# Shaping a nanobody interface on ribosomal protein bS20

The target is bS20, a protein of the small subunit of the bacterial ribosome. The site considered here lies where one of its helices ends and turns into a short loop.

Target sequence: MATHKSAIKRHKQSLKRRLSNQMRRTRIKTLTKELIIAVDAGDRATAEKTLKEAVPVIQKAASAGTIHRNSAGRKVSRLTRKFNSLPSGQ

Starting nanobody (VHH): QVQLQESGGGLVQAGGSLRLSCAASGRTSSINFMGWFRQAPGKEREFVAAILLRMPYEKYVDSVKGRFTISRDNSKNTVYLEMNSLKPEDTAVYYCGATVRRGRSITDPSSIDYWGQGTQVTVSS

Computed backbone of the complex, before any changes:
């Protein structure tokens, strides 16, 4: 039978994981919006910088279990295609 | 297809303020961004400020940051430029520009599809 202390510990760890996952998801959403905005404004420099920041954040979220690896791969692919929709920069 | 009408220019002493307006008419739903550019005598038209109409994004040339504020009122299809702490070097004809294309540089005059006729801003010492 689970002890009273064991149930409390499991509950606290679950809340901590939930908050950490939400923070990672929020950061991914923020970087995604910044990339879309930069692409729509034709700001290649900001778009490139934002993509370079977003890819490792998404990959780290996958390794931390916040999102599934397949979902991370699709998200990176979509963001990269959005960036490549800019007219060729040379 | 899109017509732009500027207003609000005039003569003001250094340190003063002006508010420019640009009202868009016609097929305004297709506009991606609107912005302000200026041209002093003997110079090329240069970027001042711009705003995306569908997303929260504004950009300013460095020389006007902290003094100018661009804003929009989508219900009136109008973009504003609040100009504070005006300097003689701000003297120019101010043009409203709009583009329907995406992925074009918001700061590049060649990205603009439609221009207004311009409004004179003169800042005296």
């Amino acid at each position: 039978m689970a002890t009273h202390k064991s149930a409390i510990k499991r509950h606290k760890q679950s809340l901590k994981r939930r908050l950490s996952n939400q923070m990672r998801r929020t950061r991914i959403k923020t970087l995604t919006k910044e990339l879309i905005i930069a692409v729509d404004a034709g700001d290649r420099a900001t778009a490139e910088k934002t993509l370079k920041e977003a890819v490792p954040v998404i990959q780290k979220a996958a390794s931390a279990g916040t999102i599934h690896r397949n979902s991370a791969g699709r998200k990176v692919s979509r963001l990269t295609r959005k960036f490549n929709s800019l007219p060729s920069g040379q | 297809q899109v017509q732009l009408q500027e207003s609000g220019g005039g003569l003001v002493q250094a340190g003063g303020s002006l508010r420019l307006s640009c009202a868009a008419s016609g097929r305004t739903s297709s506009i991606n961004f609107m912005g302000w550019f200026r041209q002093a005598p003997g110079k090329e038209r240069e970027f001042v400020a711009a705003i995306l109409l569908r997303m929260p994004y504004e950009k300013y040339v460095d020389s006007v940051k902290g003094r100018f504020t661009i804003s929009r009122d989508n219900s009136k299809n109008t973009v504003y430029l609040e100009m504070n702490s005006l300097k003689p070097e701000d003297t120019a004809v101010y043009y409203c520009g709009a583009t329907v294309r995406r992925g074009r540089s918001i700061t590049d005059p060649s990205s603009i599809d439609y221009w207004g006729q311009g409004t004179q801003v003169t800042v005296s010492s």

Residues are numbered sequentially along each chain, not by an antibody numbering scheme. All structures and binding effects described here come from computation, not measurement. Each design is built from, and compared with, the best one so far, called the current lead. The first lead is the starting nanobody, which has no reliably predicted position on the target.

## The CDR1 and CDR3 loops

The first design combines N32D in CDR1 with R102K in CDR3, and predicted affinity decreases. It adds a negative charge to one loop and exchanges one basic side chain for another in the other. Neither version docks reliably, so contacts cannot explain the loss.

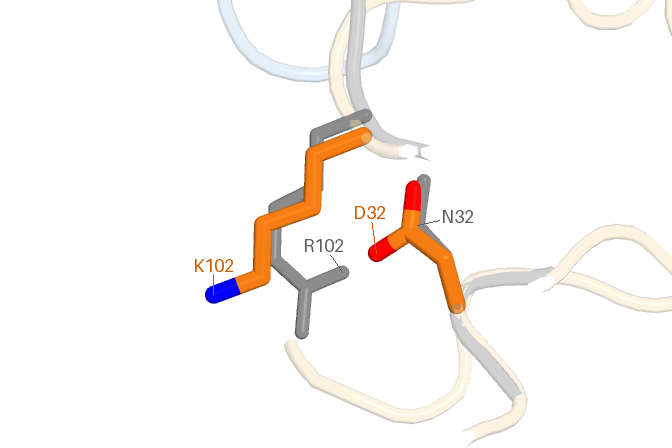
N32D and R102K, with the old binder laid onto the new pose, in a scheme of gray for old side chains, orange for new ones and blue for target residues, none of which is near enough to appear here. Only one of the repeated predictions is pictured each time, with dashes for its possible hydrogen bonds; the discussion ignores those that don't recur across predictions.

R102Y and R104W, both in CDR3, also give a predicted loss. Aromatic rings replace the positively charged arginines, but the binding mode remains uncertain and offers no structural explanation.

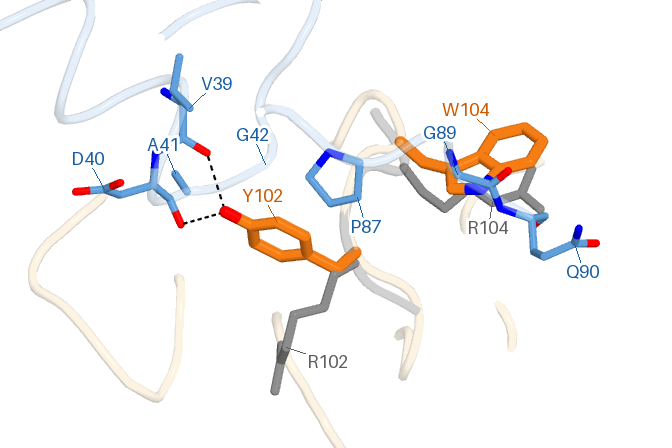
R102Y and R104W near target Asp40, Ala41, Gly42 and Pro87, with the old binder laid onto the new pose.

With I106V in CDR3, predicted affinity increases, and a well-defined complex appears. Val106 packs against target Ala41, and their backbones form a hydrogen bond. Valine keeps the branched, hydrophobic character of isoleucine with one carbon fewer, which may let the main chains approach more closely. This design becomes the current lead.

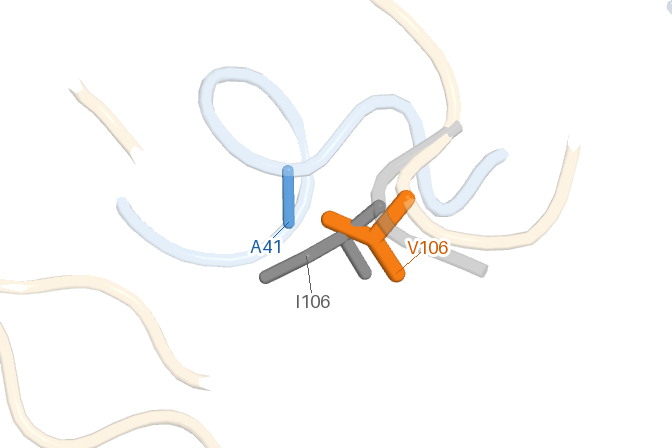
I106V beside target Ala41.

## CDR2 and its neighboring loops

Combining L52F in CDR2 with R102D and G103F in CDR3 produces a large predicted loss. In the lead, Leu52 rests on target Ala41, Arg102 grazes target Asp40, and Gly103 makes a backbone-to-backbone hydrogen bond with that aspartate. The variant no longer docks convincingly. Crowding by the new rings and repulsion between aspartates are both plausible, but cannot be separated here.

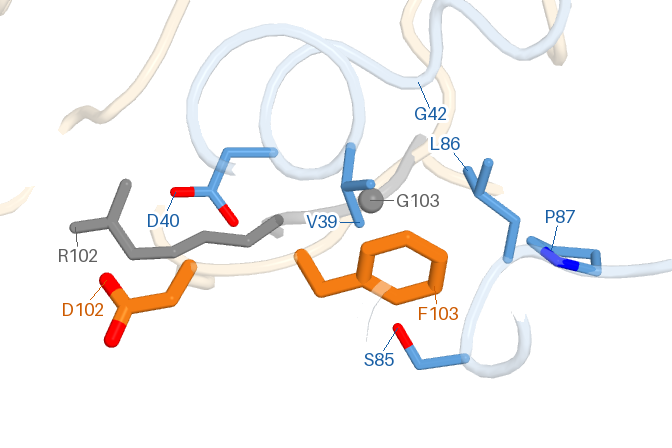
G103F and R102D with target Val39, Asp40, Gly42 and Pro87.

Predicted affinity falls sharply with N32F, Y57T and V106R, one substitution in each CDR. The lead's Asn32 hydrogen-bonds to the backbone of target Asp40. Its Tyr57 packs against target Ile37, Ala41 and Asp43 and hydrogen-bonds to Asp43, while Val106 holds Ala41. The variant has no dependable pose, and any of the changes could be responsible.

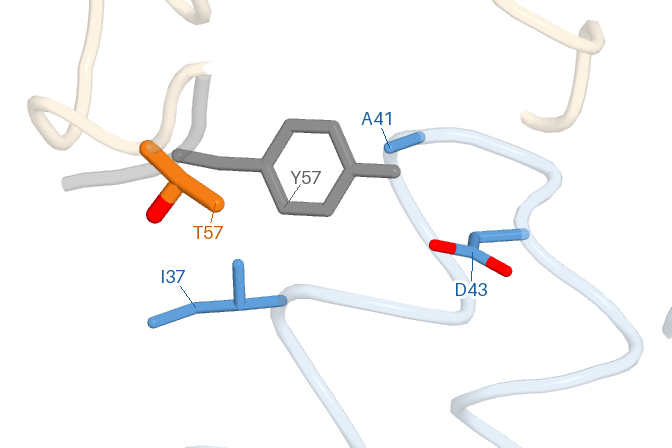
Y57T laid onto the earlier pose, with target Ile37, Ala41 and Asp43.

N32D on its own causes a large predicted loss. The hydrogen bond from Asn32 to the target's Asp40 backbone disappears along with the defined pose. Aspartate is nearly the same shape as asparagine, so chemistry is the likely cause: it lacks the amide hydrogen-bond donor and brings a negative charge close to an acidic residue.

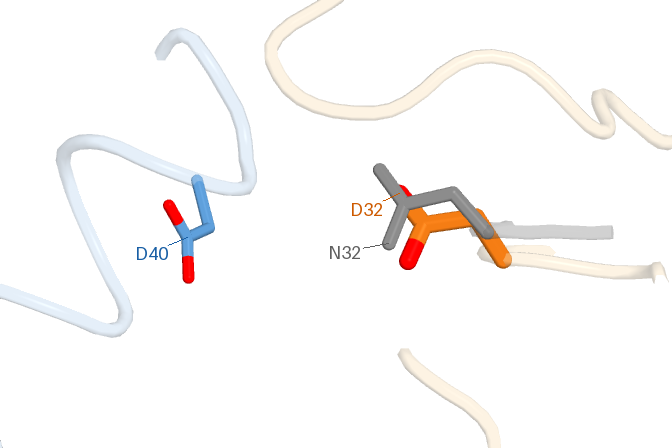
N32D beside target Asp40.

The CDR2 pair L52F and P56M lowers predicted affinity steeply. Leu52 and Pro56 pack against target Ala41 and Ile37, respectively, whereas their replacements yield no settled complex. Both new side chains are hydrophobic, so nonpolar character alone seems insufficient. Extra bulk or the loss of proline's backbone restraint may be the problem.

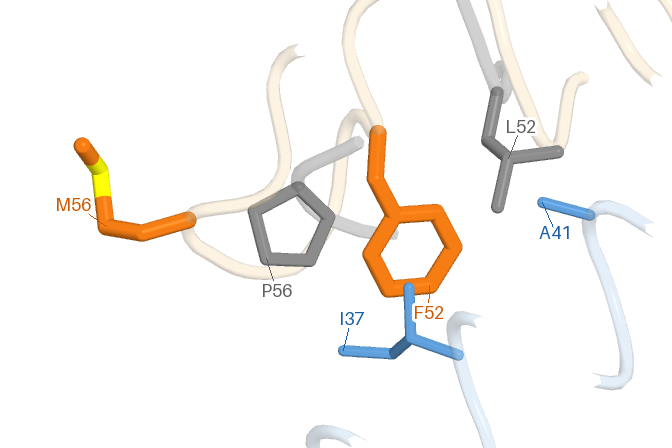
L52F and P56M with target Ile37 and Ala41.

For G103D in CDR3, the result is a large predicted loss. Gly103 pairs its backbone with that of target Asp40, but with aspartate in its place the nanobody finds no reliable position. Glycine permits close approaches and backbone angles that other residues resist. A side chain probably disturbs that geometry, and a negative one may also repel Asp40.

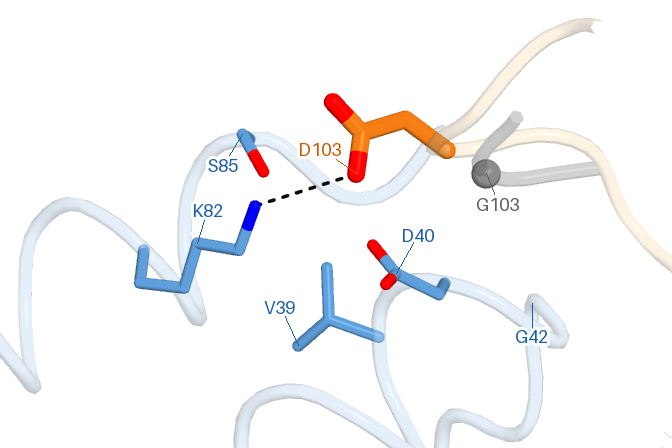
G103D with target Val39, Asp40, Gly42 and Lys82.

## The CDR3 backbone and surrounding positions

R104P in CDR3 brings a predicted gain. Like the arginine before it, Pro104 only brushes target Asp40, Ala41 and Gly42, but the nanobody's Arg102 now packs against Asp40. Proline restricts the backbone, so it may hold the loop in a shape that serves its neighbors. The new lead carries I106V and R104P.

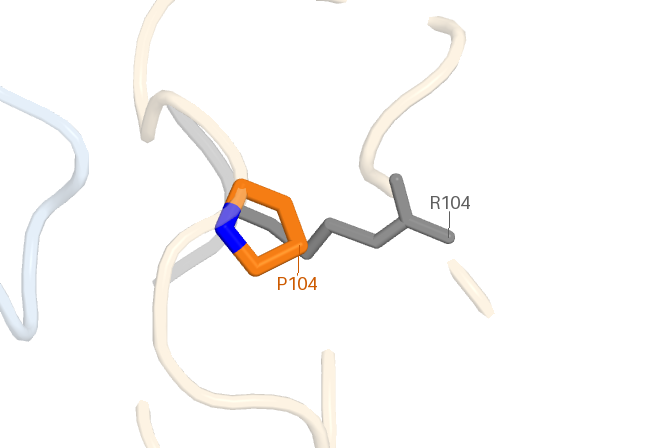
R104P, with no target residue near enough to be drawn.

Predicted affinity decreases with L53R in CDR2 and S110A in CDR3. Neither position makes a persistent contact with the target before or after substitution, so the contacts leave this loss unexplained.

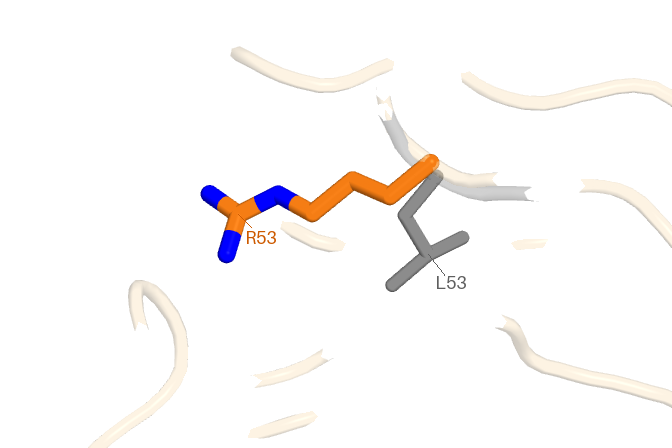
L53R, with no target residue within drawing range.

L52W together with G103Q gives a large predicted loss. The packing of Leu52 on target Ala41 and the backbone bond from Gly103 to target Asp40 give way to an uncertain pose. Glutamine is neutral, which would fit a need for glycine that goes beyond avoiding charge, although the bulky tryptophan could also account for the result.

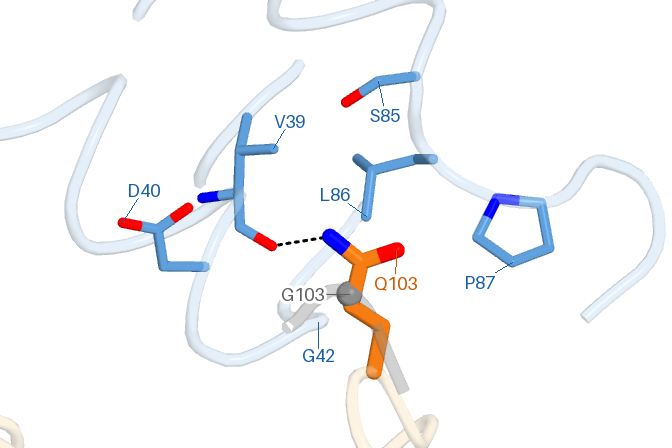
G103Q with target Val39, Asp40, Gly42 and Pro87.

When S105R is introduced into CDR3, predicted affinity drops markedly. Ser105 lightly touches target Ala41 and Gly42, while the longer Arg105 packs on Gly42 and reaches target Gln90 at the C-terminus. More contact is not necessarily better contact. The reason is unclear, though a long, charged side chain may be hard to accommodate against this turn.

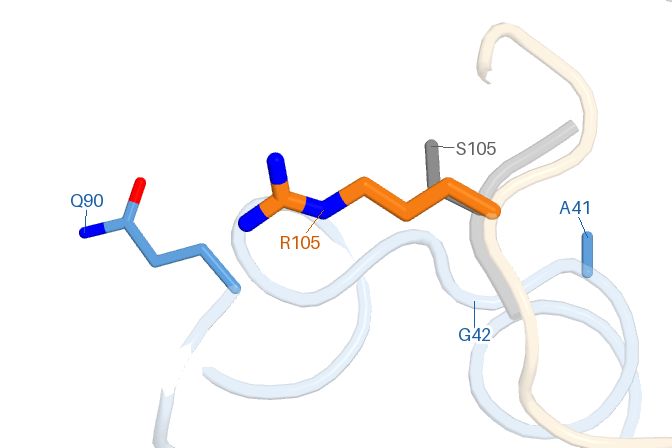
S105R with target Ala41, Gly42 and Gln90.

## The CDR2 face and the contacts around Ala41

Y57M in CDR2 leads to a large predicted loss. Tyr57 spans target Ile37, Ala41 and Asp43 and hydrogen-bonds to the last of these, whereas the methionine variant does not dock reliably. Methionine is hydrophobic but has neither a flat ring nor a hydroxyl, so it probably cannot serve this mixed nonpolar and acidic patch.

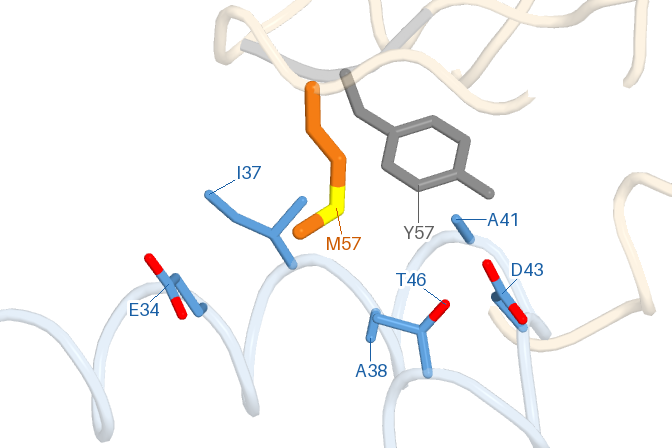
Y57M with target Ile37, Ala41, Asp43 and Thr46.

F33A in CDR1, M55Q in CDR2 and S105A in CDR3 together increase predicted affinity. Position 33 has no lasting target contact in either form. Gln55 packs on target Ile37 as Met55 did, and Ala105 skims target Ala41 and Gly42 as Ser105 did. These nearly unchanged contacts do not explain the gain, and no single substitution can take the credit. All three pass into the current lead.

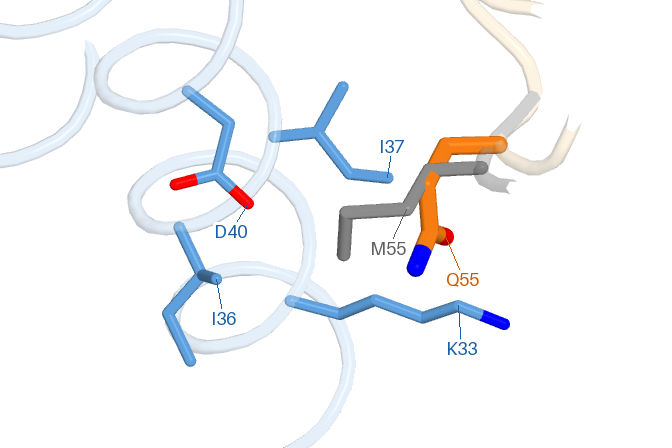
M55Q with target Lys33, Ile36, Ile37 and Asp40.

A large predicted loss follows V106W in CDR3. Valine provides packing and a backbone hydrogen bond at target Ala41, while tryptophan leaves the complex ill-defined. Isoleucine, and arginine in a combined design, also lack a defined pose. All are larger than valine, which suggests a tight limit on space.

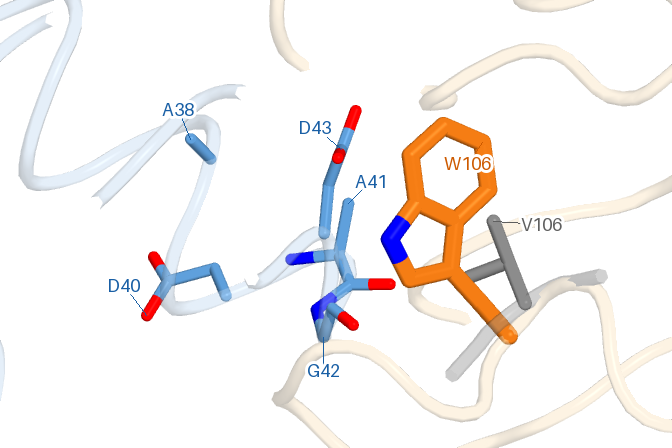
V106W laid onto the earlier pose, with target Asp40, Ala41, Gly42 and Asp43.

L52M in CDR2 leaves predicted affinity essentially unchanged. Leu52 packs on target Ala41, and Met52 packs on the adjacent Asp40 instead. A flexible side chain of similar volume can apparently adapt here, something not seen in the combined designs with phenylalanine or tryptophan. The lead keeps leucine.

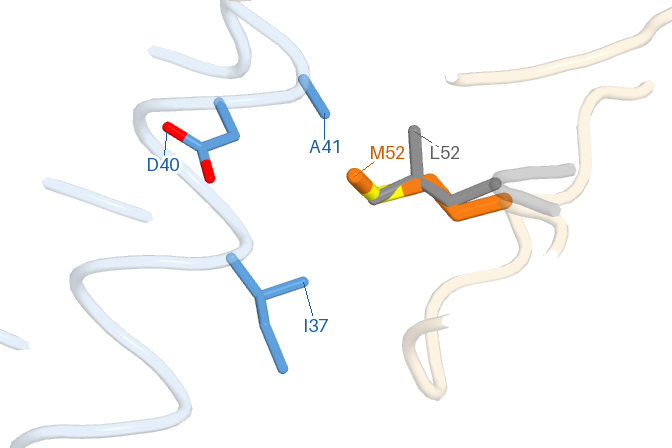
L52M with target Ile37, Asp40 and Ala41.

## The contacts around Asp40 and Asp43

Pairing N32H in CDR1 with R102K in CDR3 yields a predicted gain. By this stage Asn32 makes only a glancing contact with target Asp40, whereas His32 packs against it and hydrogen-bonds to its backbone. Lys102 preserves the packing and salt bridge that Arg102 makes with Asp40. Histidine offers both a ring surface and a hydrogen-bond donor, which could explain the gain, but its effect is not isolated from that of the lysine. Both substitutions enter the lead.

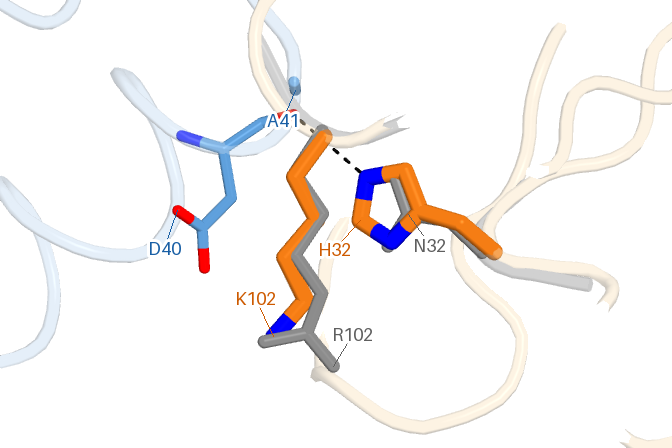
R102K and N32H with target Asp40 and Ala41.

With P56F in CDR2 and G103F and D108E in CDR3, predicted affinity decreases greatly. Pro56 packs on target Ile37 and Gly103 bonds to the target's Asp40 backbone, while Asp108 has no regular contact. The variant loses its defined pose. The causes cannot be separated, but the result agrees with every other replacement of Gly103.

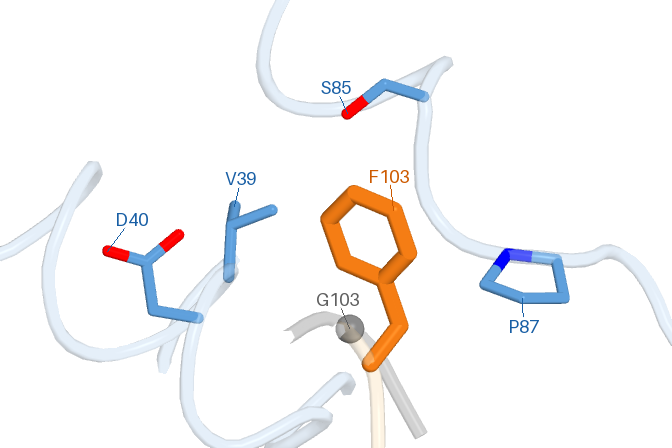
G103F with target Val39, Asp40, Ser85 and Pro87.

Y57G in CDR2 results in a large predicted loss. Removing the side chain removes the packing on target Ile37, Ala41 and Asp43 and the hydrogen bond to Asp43, and no reliable pose remains. Together with the methionine variant, this suggests that tyrosine is an anchor, although its ring and hydroxyl have not been tested separately.

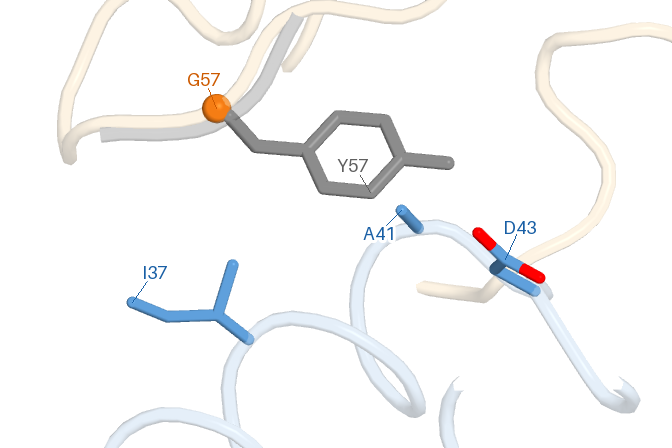
Y57G laid onto the earlier pose, with target Ile37, Ala41 and Asp43.

## The assembled interface

The best design carries N32H, F33A, M55Q, R102K, R104P, S105A and I106V. Its predicted affinity is far higher than that of the starting nanobody, and its interface is modeled with confidence.

Final nanobody: QVQLQESGGGLVQAGGSLRLSCAASGRTSSIHAMGWFRQAPGKEREFVAAILLRQPYEKYVDSVKGRFTISRDNSKNTVYLEMNSLKPEDTAVYYCGATVRKGPAVTDPSSIDYWGQGTQVTVSS

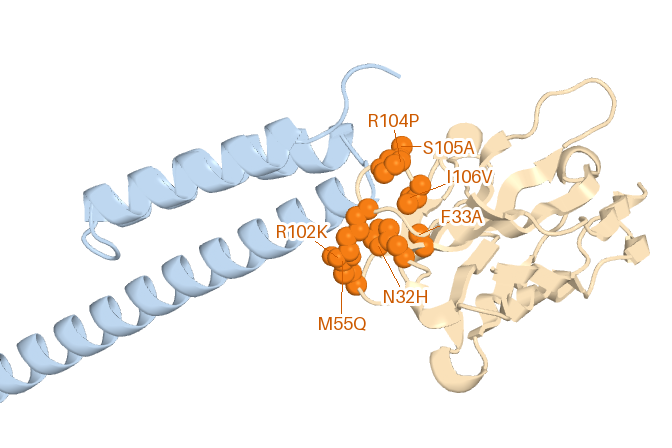
The final complex, with the target in pale blue, the nanobody in pale orange and side chains that differ from the start as orange spheres.

The predictions favor a binder that fits closely around target Ile37 and the stretch from Asp40 to Asp43. CDR3 pairs with the target's backbone, with Gly103 bonding to Asp40 and Val106 to Ala41. This arrangement appears to need glycine at 103 and a compact hydrophobic residue at 106. Between them, proline is favored at 104, and a small residue suits 105, where alanine packs on target Gly42.

CDR2 supplies much of the nonpolar packing. Gln55 and Pro56 cover target Ile37, a medium-sized aliphatic residue at 52 sits by Ala41, and Tyr57 bridges both while hydrogen-bonding to Asp43. The target's acidic residues are met by donors and positive charges. His32 and Gln55 hydrogen-bond to Asp40, Lys102 forms a salt bridge with it, and Lys59, never varied, forms one with Asp43.

The predictions argue against acidic residues facing Asp40, side chains at 103, arginine at 105, added bulk at 106 and replacement of Tyr57. Aromatic residues at 52 and replacements of Pro56 also look unfavorable, though that evidence comes only from combined substitutions.